The target is the MpsC domain-containing protein of the Na+-translocating membrane potential-generating system from Thermoactinomycetaceae.

Target sequence: MPAMSKGACEAKVCELFTKYHKDMVGRGTKHVRTMLSDELLLIEQDGVLTKEEQNILRFDENGRLIKDIRRRLFEAYRNRLEKEIEQVIGGTITFLAFDIQPVNEKIRVIYSVERLG

Starting minibinder: MDKDFELLEKLAKEFVKLKTKEDRKKYVAEKEEEFQKIFSGKDRDELFRVAEIFRKVREKKKK

Modelled complex:
Amino acid sequence: MPAMSKGACEAKVCELFTKYHKDMVGRGTKHVRTMLSDELLLIEQDGVLTKEEQNILRFDENGRLIKDIRRRLFEAYRNRLEKEIEQVIGGTITFLAFDIQPVNEKIRVIYSVERLG
Amino acid sequence: MDKDFELLEKLAKEFVKLKTKEDRKKYVAEKEEEFQKIFSGKDRDELFRVAEIFRKVREKKKK
């Protein structure tokens, strides 16, 4: 059972997302925010695109190529990341959606939360 | 906008009946396009409304 506060859990989840982003993409993000409730876990990451991806946007209308690449990268570490998150929050989560907004350089990940505490 | 939340409520009703994480995971994978569409482009106030939908559905109040 975790002894950490909700805010401490949110901070640890931010650290996890920053770590995995740097490991997979080669650089950190500008800002990461986590919002944990009894029902949902929402993670927002700003400044997520590399210089190469920023340049590709000129040719990738609607950001389809970037969306596909980032979803595939996320899938490469998703299972391990989820287990680490569950250890931090002391609960079970289920992936709901990966929301990438290339023009805004933002990625959000949404989970449902079960058994928090 | 209202159609997305109506669809989410329908999906959430089925989702909360699933007893294991593996069943929930399979359900979301089967409905991936629906979940992605529902959450795409939503602001934070709209995502908090999503949390309320899950809470209401889990309470299963009868009237």
């Amino acid at each position: 059972m975790p002894a950490m506060s909700k805010g401490a859990c949110e901070a640890k989840v931010c650290e996890l997302f920053t770590k995995y982003h740097k490991d997979m993409v080669g650089r950190g993000t500008k800002h990461v925010r986590t919002m944990l409730s009894d029902e949902l876990l929402l993670i927002e990451q700003d400044g997520v695109l590399t210089k190469e991806e920023q340049n590709i946007l000129r040719f990738d209308e609607n950001g389809r190529l970037i969306k596909d690449i980032r979803r595939r990268l996320f899938e490469a570490y998703r299972n391990r990341l989820e287990k680490e998150i569950e250890q931090v929050i002391g609960g079970t989560i289920t992936f709901l959606a990966f929301d990438i907004q290339p023009v805004n350089e933002k990625i959000r990940v949404i989970y449902s939360v079960e058994r928090l505490g | 906008m209202d159609k997305d939340f109506e669809l989410l409520e329908k999906l959430a009703k089925e989702f909360v009946k699933l007893k294991t994480k593996e069943d929930r995971k399979k359900y979301v994978a089967e409905k991936e396009e629906e979940f992605q569409k529902i959450f795409s482009g939503k602001d934070r106030d709209e995502l908090f409304r999503v949390a309320e939908i899950f809470r209401k559905v889990r309470e299963k109040k009868k009237k």

Every structure and binding outcome here comes from computation, not experiment.

The first mutant puts asparagine in place of Lys31, a residue on the binder's second helix with no steady target contact. Predicted change in binding: none. Asparagine makes no lasting contact either, which probably explains the tie. The starting design remains the reference, against which each mutant is built and compared.

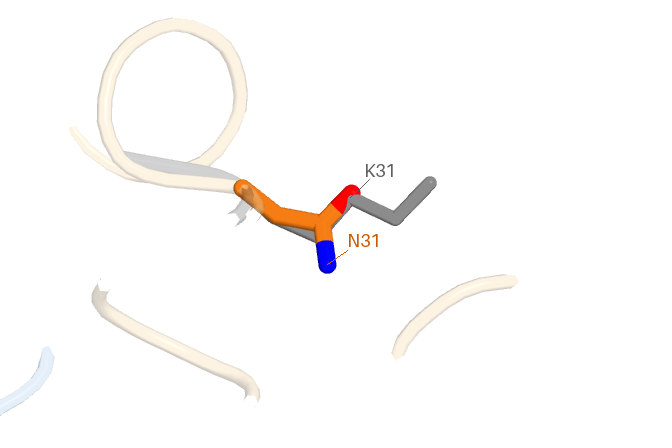
Asparagine in place of Lys31, with the old side chain gray, the new one orange and no target residue (blue elsewhere) near enough to draw. These views use one predicted model apiece and draw its polar contacts as dashes; some don't hold up in repeat predictions, and the text doesn't count them.

Next come methionine in place of Phe15, lysine in place of Glu32 and glycine in place of Arg58. The originals, one per helix, respectively touch target Thr94 and Ser112, pair with Arg71 and hydrogen-bond to the Val113 backbone. Probably, this leaves the binder holding less tightly. Met15 shifts to target Leu96 and the other two lose contact, so any of the three could be responsible.

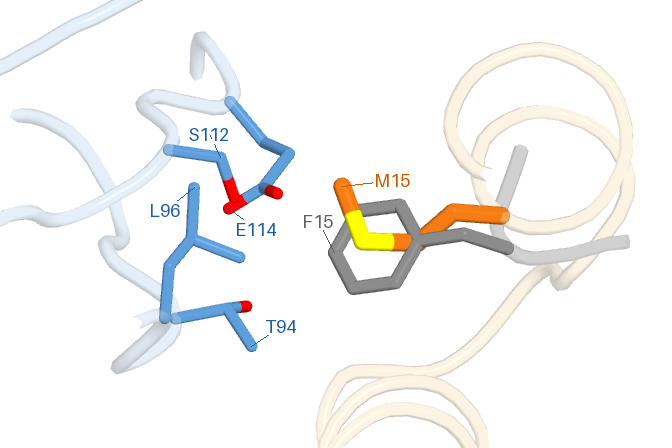
Methionine in place of Phe15, with target Thr94, Leu96, Ser112 and Glu114.

Asparagine in place of Phe35 changes a second-helix residue resting on target Leu96. If this replacement were made, binding would probably be severely compromised. Asparagine only grazes target Leu96 and Ala97, suggesting that a small polar group cannot cover this hydrophobic patch.

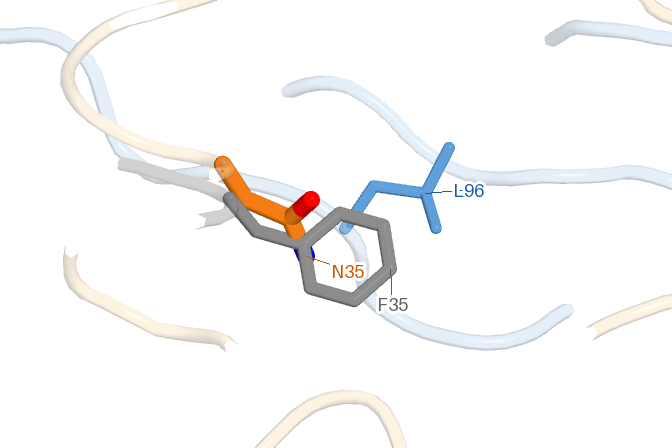
Asparagine in place of Phe35, with target Leu96.

Histidine in place of Arg24 alters a second-helix residue that lies against target Thr94 and forms a salt bridge with Glu114. Predicted binding afterward is weaker. Histidine still touches Thr94 but loses Glu114, probably because it is shorter and mostly uncharged. Binder Lys21 also loses its hydrogen bond to the target's Ile93 backbone.

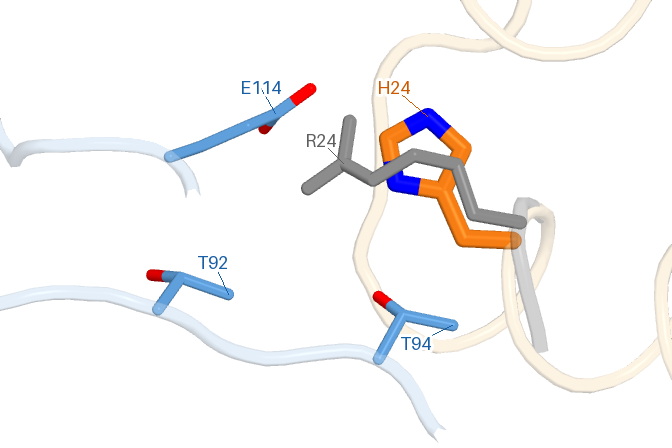
Histidine in place of Arg24, with target Thr92, Thr94 and Glu114.

The third helix now takes lysine in place of Leu47, methionine in place of Ala51 and phenylalanine in place of Arg58. The originals contact target Leu42, Leu40 and Val113, respectively. For this mutant, binding probably deteriorates sharply. Lys47 pairs with target Glu44 but nears Arg33, Met51 adds target Met35, and Phe58 trades a hydrogen bond for contact with target Glu39. Charge on a hydrophobic patch and the lost bond may both hurt.

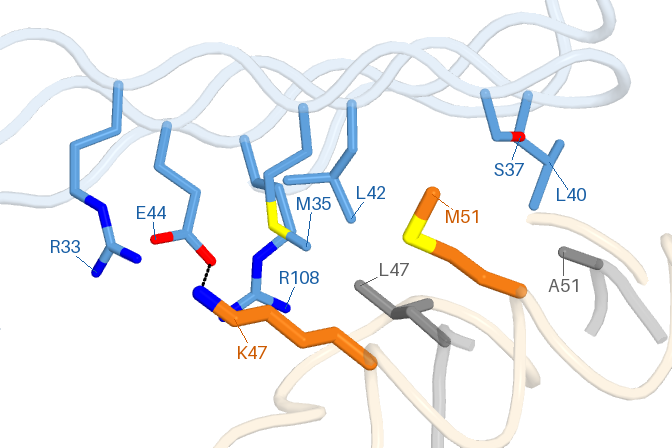
Lysine in place of Leu47 and methionine in place of Ala51, with target Arg33, Met35, Leu40, Leu42 and Glu44.

Leucine goes in place of Phe39, which ends the second helix against target Leu96, Ala97 and Ile110. Predicted direction of binding: upward. Leucine touches the same residues, so contacts do not explain the gain, though its smaller hydrophobic shape may fit more easily. This mutant becomes the reference.

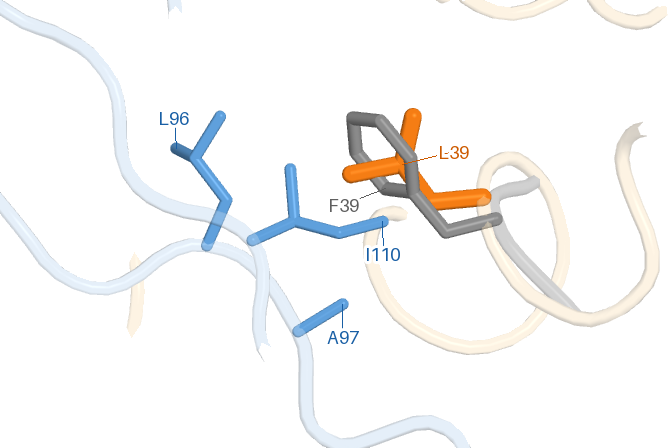
Leucine in place of Phe39, with target Leu96, Ala97 and Ile110.

Phenylalanine in place of Gln36 comes with asparagine in place of both Ser40 and Phe54. Gln36 touches target Ala97 and hydrogen-bonds to the Phe98 backbone, loop residue Ser40 meets target Asp99, and Phe54 meets target Glu39 and Leu96. Probably, the mutant binds far less tightly. It has no reliable modelled placement, perhaps because a hydrogen-bonding amide and a hydrophobic ring leave their sites together.

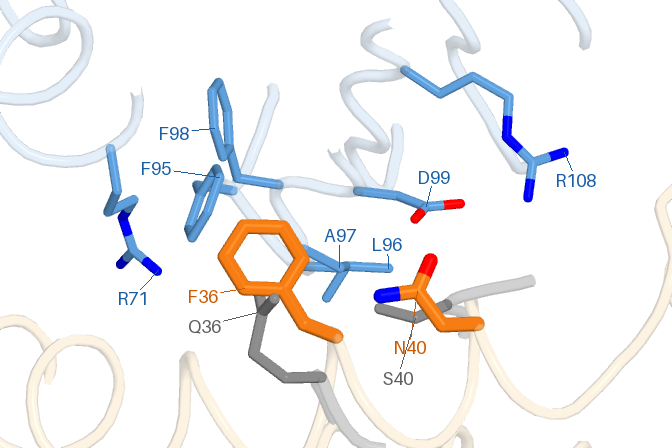
Phenylalanine in place of Gln36 and asparagine in place of Ser40, overlaid on the reference pose near target Ala97, Phe98 and Asp99.

Another mutant has tyrosine in place of Phe15, glutamate in place of Gly41 and phenylalanine in place of Leu47. Phe15 touches target Thr94 and Ser112, the Gly41 backbone hydrogen-bonds to target Asp99, and Leu47 meets target Leu42. If these replacements were made, binding would probably be badly compromised. No dependable complex emerges. One possibility is that the loop needs glycine's flexibility, or tolerates no acid beside Asp99.

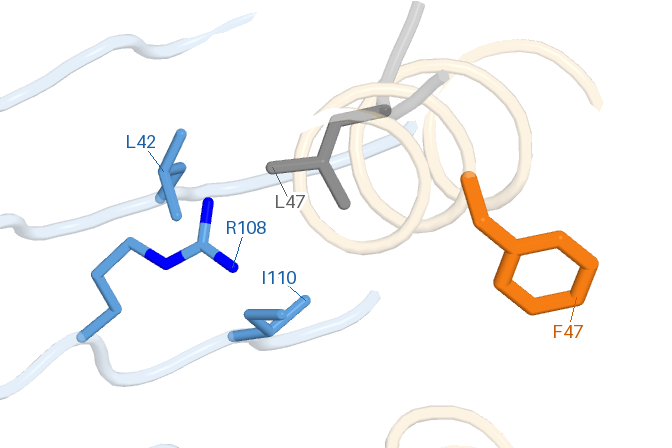
Phenylalanine in place of Leu47, overlaid on the reference pose near target Leu42, Arg108 and Ile110.

Tyrosine in place of Leu47, the neighbor of target Leu42, is tried alone. Expected binding afterward is about the same. The ring also reaches target Leu40, Arg108 and Ile110, so touching more residues need not help. Leucine stays.

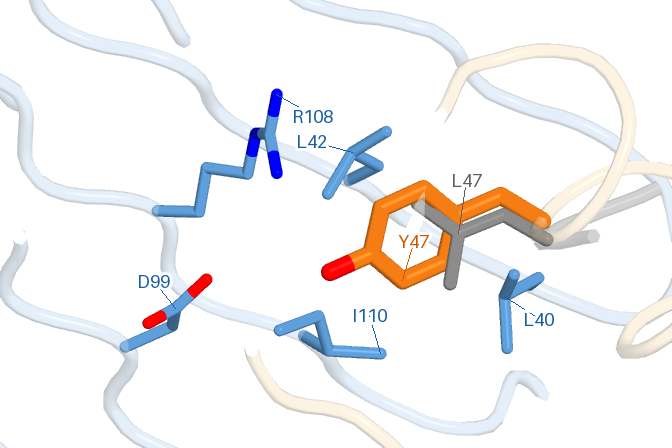
Tyrosine in place of Leu47, with target Leu40, Leu42, Arg108 and Ile110.

Next are aspartate in place of Lys25, leucine in place of Phe54 and asparagine in place of Lys61. Lys25 hydrogen-bonds to target Asn79 near positive Arg78, Phe54 touches target Glu39 and Leu96, and Lys61 has no steady partner. For this mutant, binding probably improves, and all three replacements enter the reference. Asp25 now lies near negative target Glu82, Leu54 touches target Glu39 and Leu40, and Asn61 remains free. Binder Lys21, Arg24 and Leu47 gain packing, which suggests closer seating, but no single replacement can be credited.

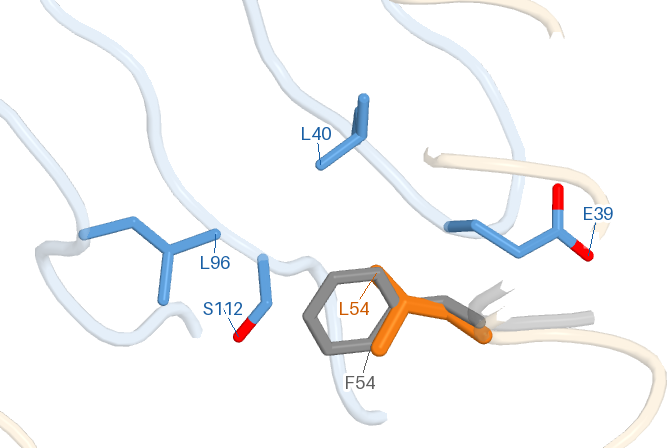
Leucine in place of Phe54, with target Glu39, Leu40, Leu96 and Ser112.

Tyrosine in place of Leu47 returns, with that leucine now touching target Leu42 and Ile110. Predicted change in binding: essentially none. Tyrosine adds target Leu40 and Arg108 while binder Leu54 loses Leu40, possibly an even trade. The reference stands.

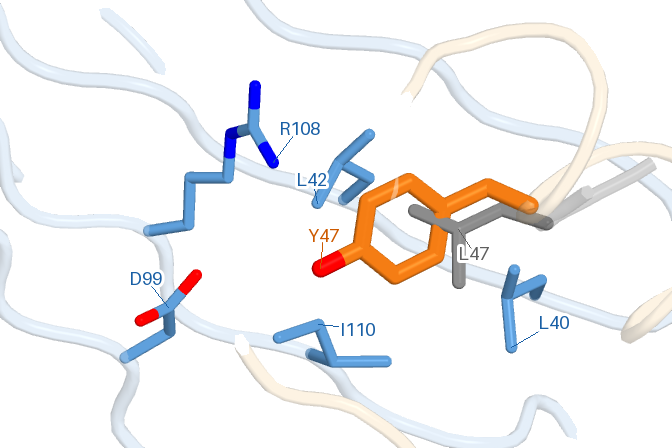
Tyrosine in place of Leu47, with target Leu40, Leu42, Asp99, Arg108 and Ile110.

Phenylalanine in place of Asp25 joins methionine in place of Arg44 and histidine in place of Leu54. Asp25 lies near target Glu82, and Leu54 against target Glu39 and Leu40. Third-helix Arg44 rests on target Arg33 and Met35 and pairs with Glu44. Probably, these leave the binder attached much less tightly. Its placement becomes uncertain, plausibly because methionine cannot form the salt bridge and histidine makes a packing site more polar.

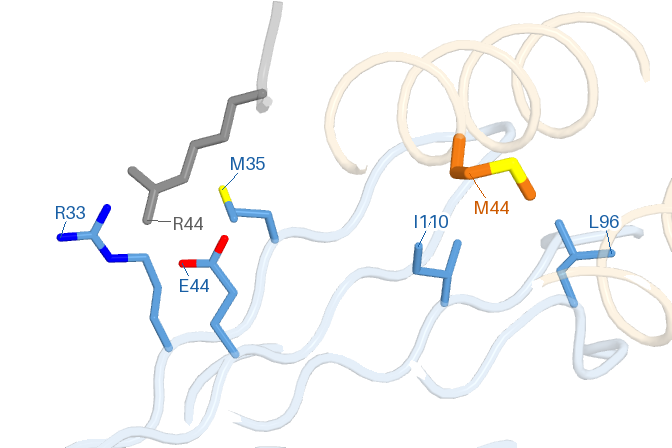
Methionine in place of Arg44, overlaid on the reference pose near target Arg33, Met35 and Glu44.

Now asparagine goes in place of Asp25, near target Glu82; serine in place of Leu39, against target Leu96 and Ala97; and glutamate in place of Arg55, against target Glu39. If these were made, binding would probably suffer greatly. Asn25 only brushes the target, Ser39 touches just target Ile110, and Glu55 stays beside Glu39. Lost hydrophobic cover and neighboring acids are plausible causes.

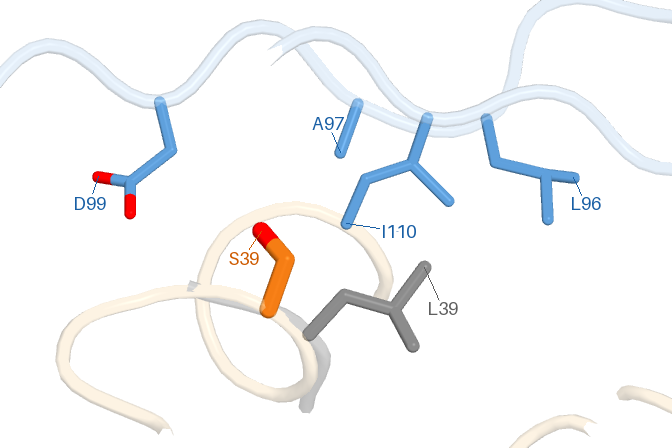
Serine in place of Leu39, with target Leu96, Ala97, Asp99 and Ile110.

Serine in place of Asp25 accompanies lysine in place of Glu32 and arginine in place of Ala51. The originals respectively sit near target Glu82, pair with Arg71 and touch Leu40. Computed binding afterward is about the same, and the reference is kept. Ser25 skims target Thr94 and Lys32 faces like-charged Arg71, while Arg51 spreads over target Ser37, Glu39 and Leu40, perhaps offsetting the lost salt bridge.

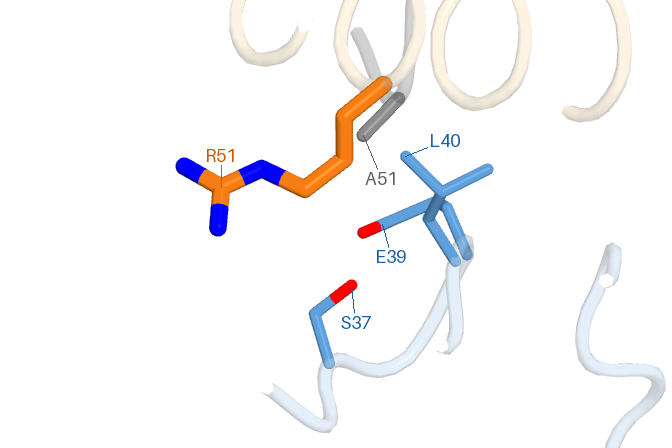
Arginine in place of Ala51, with target Ser37, Glu39 and Leu40.

The next mutant carries leucine in place of Arg24, phenylalanine in place of Leu39 and lysine in place of Arg55. Arg24 holds target Thr94 and Glu114, Leu39 covers target Leu96 and Ala97, and Arg55 touches target Glu39. For this combination, binding probably deteriorates greatly. The binder sits differently, with Phe39 making its earlier contacts but Leu24 and Lys55 disengaged. Losing Arg24 is a likely contributor, given the histidine result there.

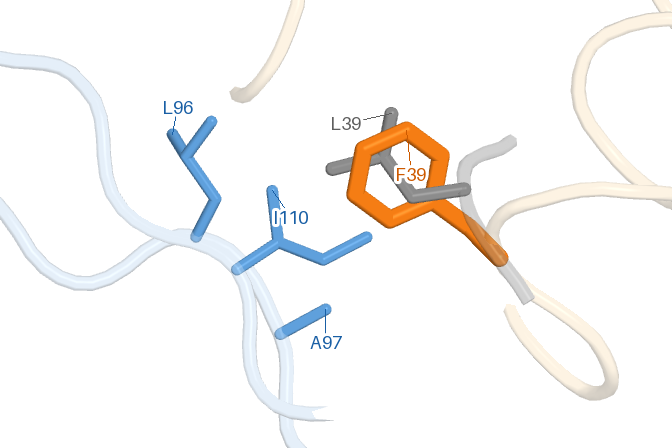
Phenylalanine in place of Leu39, with target Leu96, Ala97 and Ile110.

Tyrosine goes in place of Phe15, on target Thr94 and Ser112; glutamate in place of Arg44, paired with target Glu44; and serine in place of Leu54, on target Glu39 and Leu40. Predicted direction of binding: steeply downward. No trustworthy arrangement is found. Repulsion from target Glu44 and lost packing may both contribute.

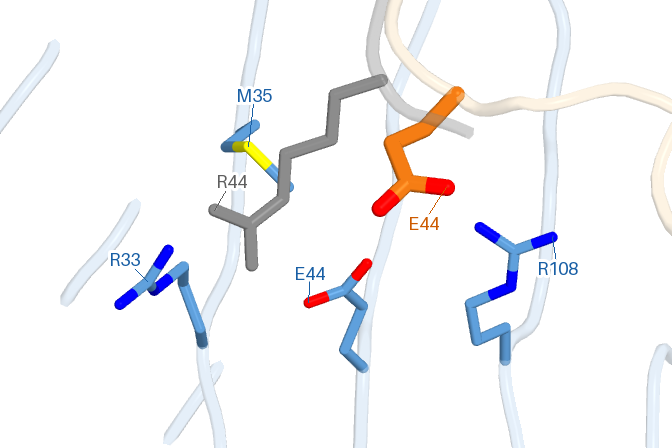
Glutamate in place of Arg44, overlaid on the reference pose near target Arg33, Met35 and Glu44.

Methionine in place of Glu32, glutamine in place of Phe35 and isoleucine in place of Ala51 alter the partners of target Arg71, Leu96 and Leu40, respectively. Probably, this leaves the binder gripping far less tightly. Its new contacts cannot be assigned reliably, but the earlier asparagine mutant makes a polar residue at binder position 35 a suspect.

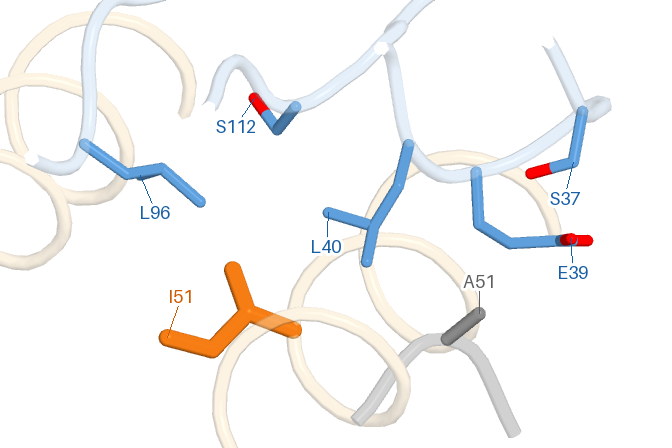
Isoleucine in place of Ala51, overlaid on the reference pose near target Ser37, Glu39 and Leu40.

Isoleucine in place of Leu54 reshapes the side chain against target Glu39 and Leu40. If this were made, binding would probably be almost untouched. Both contacts persist, presumably because size and hydrophobicity are conserved. Leucine is retained.

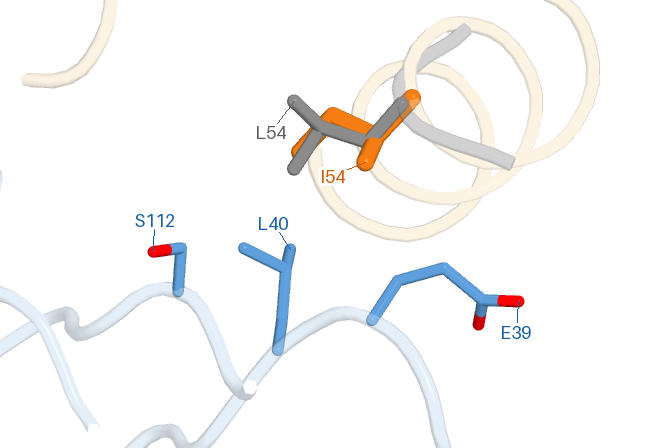
Isoleucine in place of Leu54, with target Glu39, Leu40 and Ser112.

Glutamate in place of Asp25 comes with threonine in place of Asp43 and lysine in place of Arg44. Asp25 neighbors target Glu82, loop residue Asp43 has no steady partner, and Arg44 pairs with target Glu44. Predicted binding afterward is about the same, so the reference holds. Thr43 stays free, and Glu25 gains a salt bridge to target Arg78 that may balance the one Lys44 fails to make.

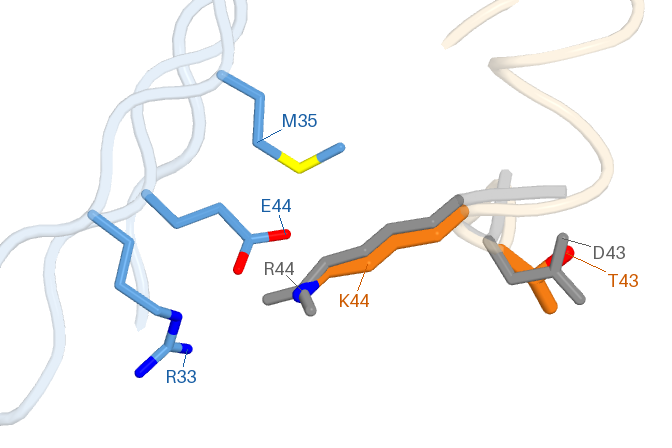
Lysine in place of Arg44 and threonine in place of Asp43, with target Arg33, Met35 and Glu44.

The best design, predicted to bind better than the start, has aspartate in place of Lys25, leucine in place of both Phe39 and Phe54, and asparagine in place of Lys61.

Final sequence: MDKDFELLEKLAKEFVKLKTKEDRDKYVAEKEEEFQKILSGKDRDELFRVAEILRKVREKNKK

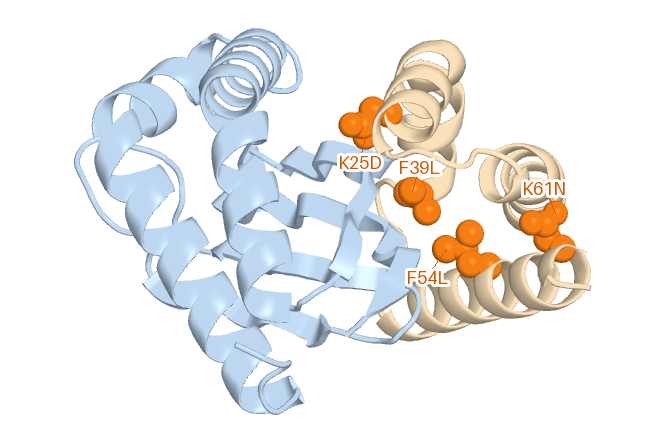
The final complex, with the target pale blue, the binder pale orange and side chains that differ from the start as orange spheres.

The predictions favor hydrophobic cover for the target's strands: binder Phe35 and Leu39 over target Leu96 and Ala97, leucine or tyrosine at binder position 47 over target Leu42 and Ile110, and leucine or isoleucine at 54 beside target Leu40. Around this core, they favor binder Arg24 reaching target Glu114. Keeping binder Phe15, Gln36, Gly41, Arg58 and a positive residue at 44 also looks prudent, though that evidence comes only from combined replacements. Binder positions 25, 31, 32 and 51 tolerate some change. The predictions argue against shortening Arg24 and against polar residues in the core, most clearly at binder position 35 and more tentatively at 39 and 54, as well as against a charge at 47.